# A nanobody against a Weeksellaceae peptidase-domain protein

The target was a peptidase S24/S26A/S26B/S26C domain-containing protein from Weeksellaceae, and the sequence used may be just one domain of it. The site combined strands bearing aromatic and aliphatic side chains with loops carrying several charged residues. Every structure and binding outcome here was computed, and none comes from an experiment.

Target: MIKDKETVFFAKVSGDSLSGIGIFDGNLLVIQKGMLPVENDIIVVFLNDEYYVKKYKPSYKRNSSELKEIRLKSENPAYNDLYADENSEFFYWGLVTSNINIFR

Starting nanobody: QVQLQESGGGLVQAGGSLRLSCTASGRTDSISSMGWFRQAPGKEREFVATVVWVTGSTDYADSVKGRFTISRDNAKNTVYLQMNSLKPEDTAVYYCAASRRLRSTTEENYDYWGQGTQVTVSS

Residues are numbered sequentially along each chain, without an antibody numbering scheme. Each round changed the parent, meaning the best design up to that point, and was compared with it.

## CDR2 and CDR3 around the target's Leu67

Round 1 tried S57E in CDR2. The binder's Ser57 had hydrogen-bonded to the backbone of the target's Ser65 and Leu67 and rested against Leu67. The variant was predicted to bind much worse. Glu57 kept the Leu67 contacts, lost the Ser65 bond and lay against the target's Glu66. Bringing a second negative charge so close to Glu66 was probably costly.

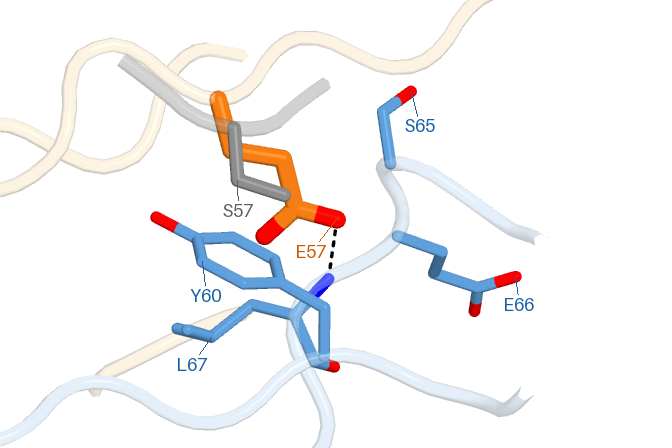
S57E near the target's Ser65, Glu66 and Leu67, with the old side chain gray, the new one orange and target residues blue. Only one of the repeated predictions is pictured each time, with dashes for its possible hydrogen bonds; the discussion ignores those that don't recur across predictions.

Round 2 made L102F in CDR3. Leu102 had nestled among the target's Leu67, Ile70, Ala84, Asp85 and Phe90, its backbone bonded to that of Ser88. The modelled interface deteriorated sharply. Phe102 kept these partners and reached Glu86 too, but the binder's Ser57 lost its bond to Ser65, and its Arg103 stopped packing against Glu86. The ring may have been too bulky for the pocket, displacing nearby contacts.

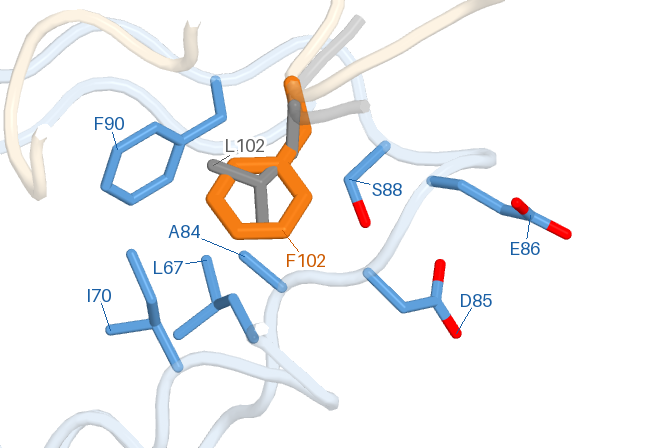
L102F among the target's Leu67, Ile70, Ala84 and Phe90.

Round 3 combined R100K+L102N. The binder's Arg100 had formed a salt bridge with the target's Glu89 and a backbone hydrogen bond with Phe90, while Leu102 filled the pocket. Predicted binding fell steeply, and no reliable pose emerged. A polar amide would be a poor match for that largely hydrophobic pocket, though the two changes could not be separated.

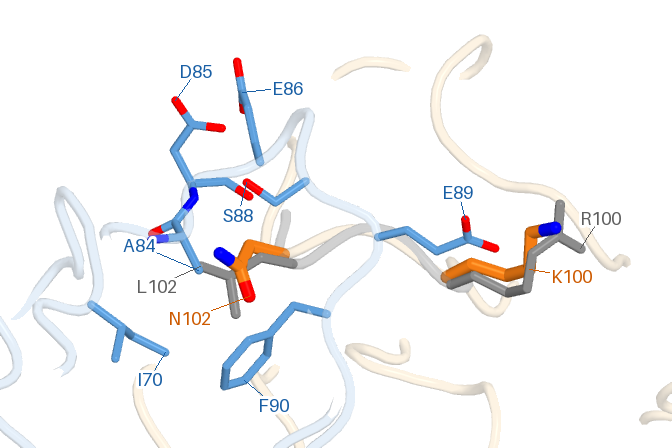
R100K+L102N with the target's Ile70, Ala84, Glu89 and Phe90.

In round 4, T58S altered a CDR2 threonine that only grazed the target's Ser65 and Glu66. It was predicted to be harmless, with no clear gain. Serine remained just as peripheral, so the missing methyl group probably had little to do.

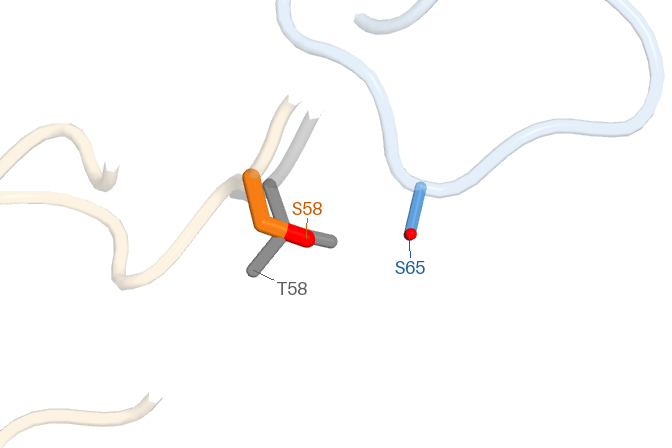
T58S beside the target's Ser65.

## The aromatic patch and the CDR3 pocket

Round 5 tested V54H. The binder's Val54, in CDR2, had sat against a patch formed by the target's Pro37, Tyr56, Phe90 and Tyr92. This design was predicted to bind worse. Histidine touched the same residues and added a hydrogen bond to Tyr56, but the binder's Thr55 came away from the target's Leu67, and framework Asn74 from Leu36. The new bond apparently did not pay for fitting in a larger, more polar group.

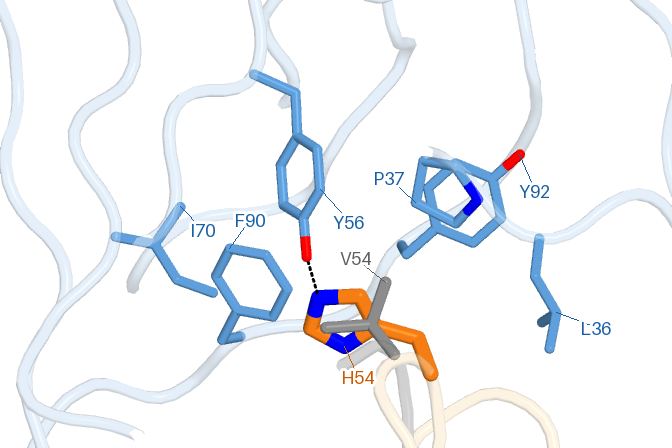
V54H against the target's Pro37, Tyr56, Phe90 and Tyr92.

Round 6 introduced L102K, replacing the leucine held between the target's Leu67, Ile70 and Phe90. The change was predicted to be very harmful, and the complex could not be modelled with confidence. Burying a charge among those side chains was the likely problem, despite the acidic residues nearby.

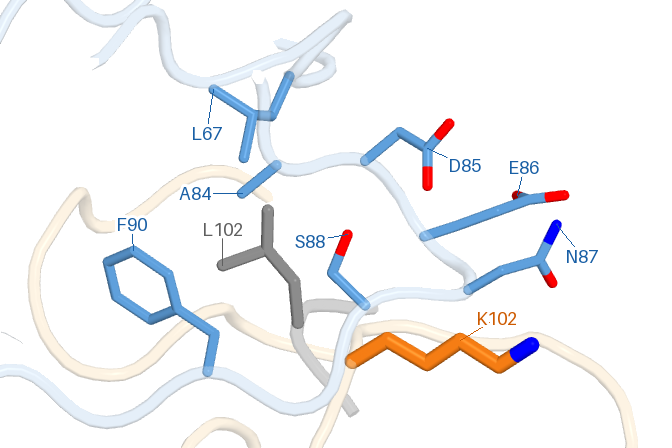
L102K laid onto the parent's pose, near the target's Leu67, Ala84 and Phe90.

Round 7 used S57R+L102K, exchanging both the serine bonded to the target's Ser65 and Leu67 backbone and the pocket leucine. Predicted binding was far weaker, again without a dependable pose. L102K had done similar damage alone, so little could be learned about Arg57.

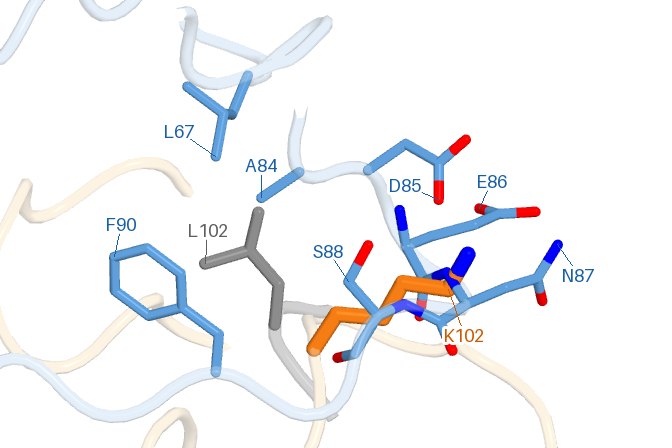
L102K from the double variant, laid onto the parent's pose near the target's Leu67, Asp85 and Phe90.

Round 8 paired R100I+L102E, removing the arginine that bridged to the target's Glu89 and the leucine that lay against Phe90. The variant was predicted to bind far worse, and its placement was uncertain. Isoleucine cannot form a salt bridge, and glutamate would bring negative charge close to the target's Asp85 and Glu86. Either or both could have been responsible.

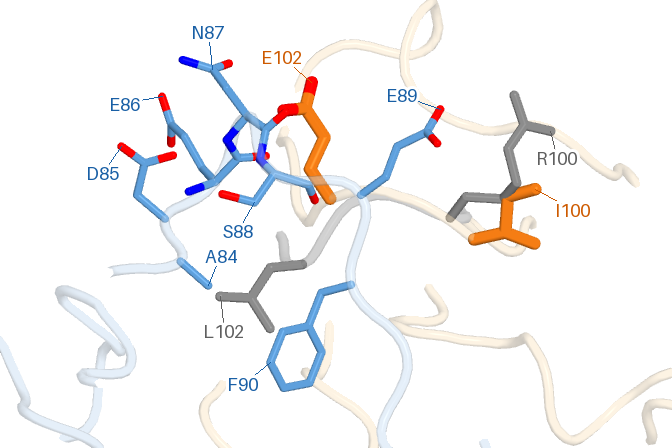
R100I+L102E laid onto the parent's pose, with the target's Asp85, Glu86, Glu89 and Phe90.

Round 9 applied V54L to the valine on the target's Pro37, Tyr56, Phe90 and Tyr92. The modelled interface deteriorated. Leucine had the same partners, so the contacts offered no explanation. Together with the histidine result, this suggested that the patch suited valine's compact shape.

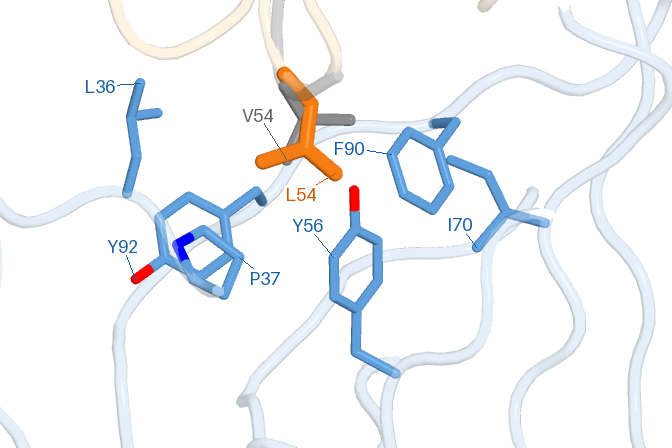
V54L facing the target's Pro37, Tyr56, Phe90 and Tyr92.

## The acidic loops and the aromatic patch

Round 10 brought together I31Y+R103F. In CDR1, Ile31 had only brushed the target's Met1 and Phe91. In CDR3, Arg103 had made salt bridges with the target's Glu66 and Glu86 but lay near the like-charged Lys61. The pair was predicted to bind better and became the parent.

Tyr31 made only slight contact with Phe91, whereas Phe103 packed against the target's Leu67, Asp85 and Glu86. Elsewhere, the binder's Ser32 settled against Phe90, and its Ser57 lost its bonds to the target backbone. Exposed salt bridges often contribute little, so added packing and relief from Lys61 may have outweighed their loss. Neither change was tested alone, however.

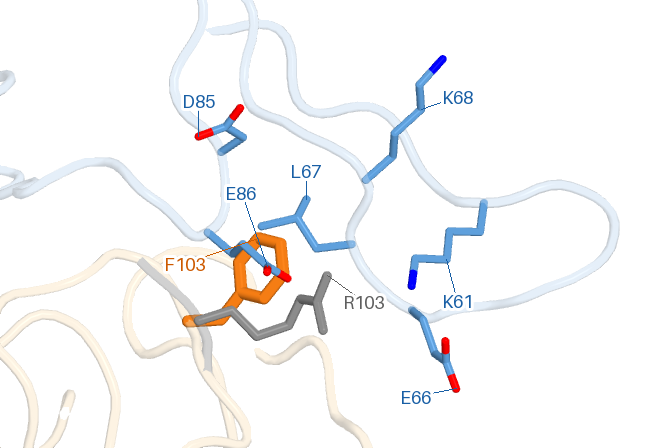
R103F among the target's Lys61, Glu66, Leu67, Asp85 and Glu86.

Round 11 made V54L in the new parent, where Val54 still met the target's Pro37, Tyr56, Phe90 and Tyr92. It was predicted to be harmful here too. Leucine retained those contacts, while the binder's Asn74 parted from the target's Leu36, as it had with histidine. A longer side chain may have nudged the binder away from this edge of the site.

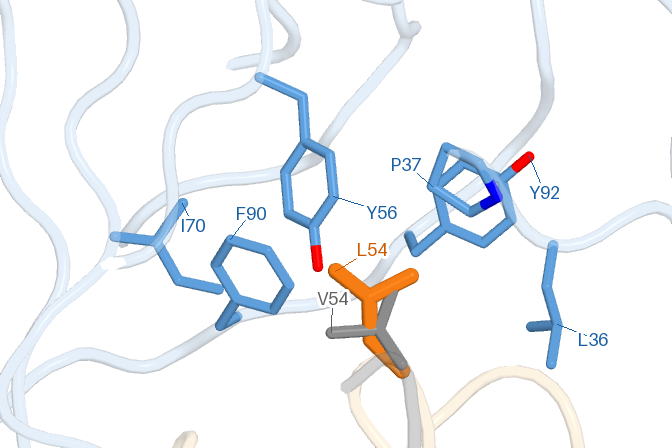
V54L with the target's Leu36, Pro37, Tyr56, Phe90 and Tyr92.

In round 12, D59F replaced a CDR2 aspartate that lay close to the like charge of the target's Glu66. The modelled interface improved, and the change was carried forward. Phe59 packed against Glu66 and Leu67, the binder's Ser57 regained its bonds to the Ser65 and Leu67 backbone, and its Thr55 reached the target's Ile70. Trading repulsion for nonpolar contact probably let CDR2 sit more snugly.

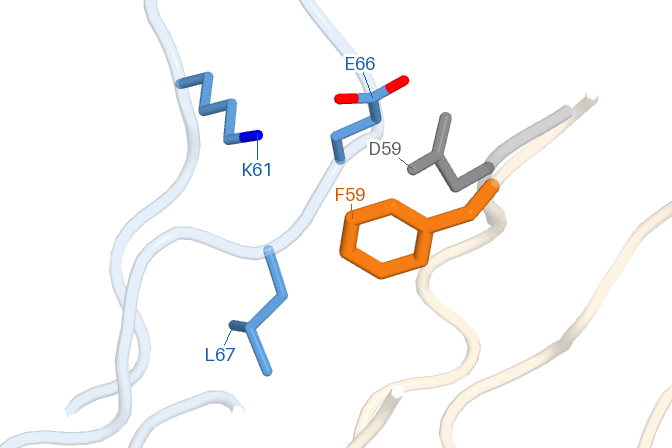
D59F next to the target's Glu66 and Leu67.

## CDR1 and CDR2 across the site

Round 13 tried Y31I+T55G. The binder's Tyr31 had merely skimmed the target's Phe91, while Thr55 had pressed against the target's Tyr56, Leu67 and Ile70. Predicted binding dropped sharply. Ile31 was as marginal as the tyrosine, and Gly55 kept only a faint contact with Tyr56. Lost threonine packing and a more flexible CDR2 were plausible causes, although the reversion at position 31 may have contributed.

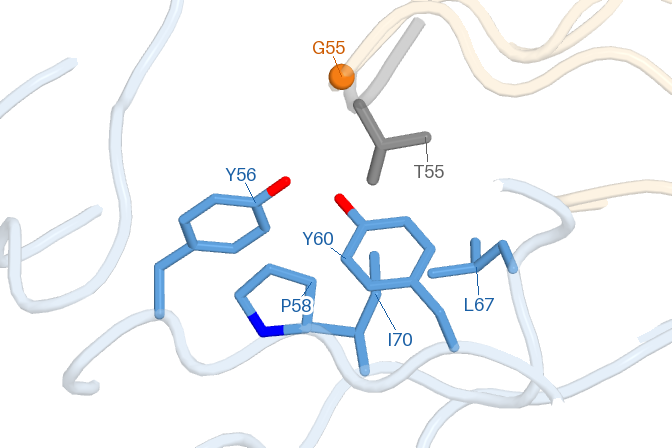
T55G near the target's Tyr56, Leu67 and Ile70.

Round 14 made V52T at a CDR2 valine resting on the target's Leu67. The variant was predicted to bind worse. Threonine still touched Leu67, but the binder's Asn74 lost a hydrogen bond it had by then formed to the target's Gly34 backbone. Since valine and threonine are similar in shape, the likely cost was placing a hydroxyl against a hydrophobic surface.

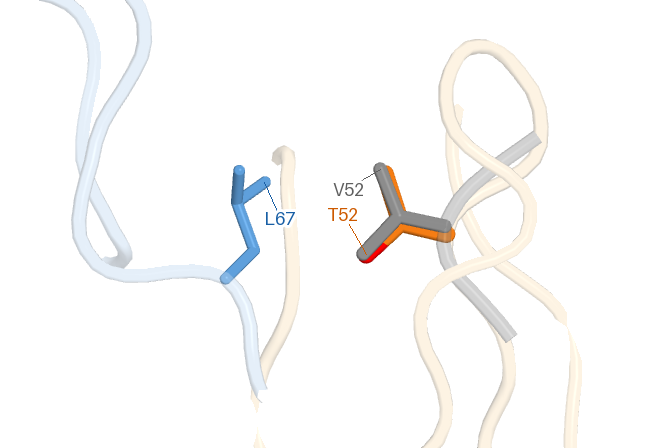
V52T against the target's Leu67.

Round 15 tested T58K, at the threonine on the fringe of the target's Ser65 and Glu66. Predicted binding was essentially unchanged, and the parent was kept. Lysine hardly engaged either residue and formed no salt bridge with Glu66. Like serine before it, it seemed too far from the interface to matter.

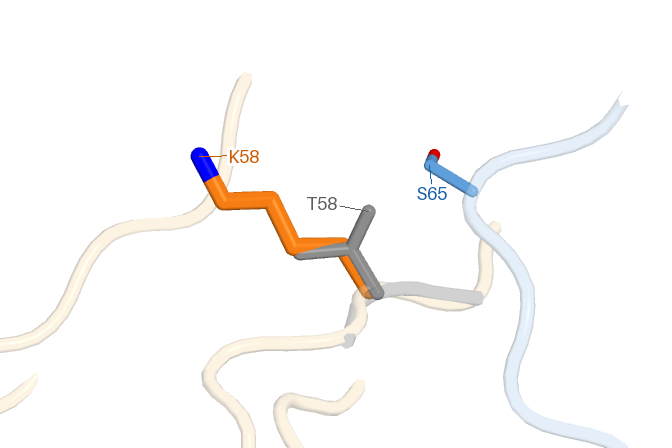
T58K beside the target's Ser65.

Round 16 introduced S32G in CDR1. The binder's Ser32 had packed against the target's Phe90 and hydrogen-bonded to its backbone. The change was predicted to be helpful and was kept. Gly32 bonded to Phe90 backbone to backbone. The binder's Asp29 left the target's Phe91 for a salt bridge with Lys33 and a hydrogen bond with Trp93, while its Arg100 packed against Phe91. Removing the side chain probably allowed CDR1 to approach the strand and rearrange.

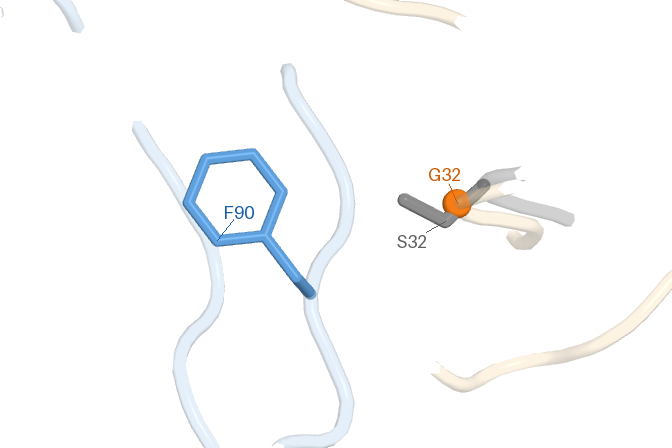
S32G alongside the target's Phe90.

## The assembled interface

The best design came from round 16 and carried I31Y+S32G+D59F+R103F. It was predicted to bind far better than the starting nanobody, with a confidently modelled interface.

Its sequence: QVQLQESGGGLVQAGGSLRLSCTASGRTDSYGSMGWFRQAPGKEREFVATVVWVTGSTFYADSVKGRFTISRDNAKNTVYLQMNSLKPEDTAVYYCAASRRLFSTTEENYDYWGQGTQVTVSS

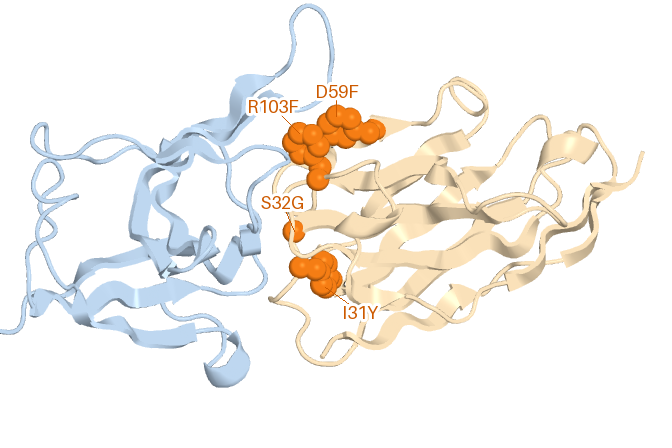
The whole complex, with the target pale blue, the binder pale orange and side chains that differ from the start as orange spheres.

## What the target wants

The predictions favored snug nonpolar packing around the target's Leu67, Ile70 and Phe90. Binder position 102 preferred leucine, and every variant with an aromatic, polar or charged residue there was predicted to bind much worse. Valine suited position 54 on the aromatic patch and position 52 against Leu67. Thr55 also appeared worth keeping, though it was changed only in combination.

Beside the target's acidic loops, the models favored Ser57 for backbone bonding and phenylalanine at 59. Phenylalanine at 103 was favored together with Tyr31. Along the target's Phe90 strand, they favored glycine at 32, and the best design retained Arg100, bridged to Glu89. Position 58 tolerated both substitutions tried.

The predictions argued against acidic side chains near the target's Glu66, extra bulk at binder positions 54 and 102, and polar groups at its hydrophobic contacts.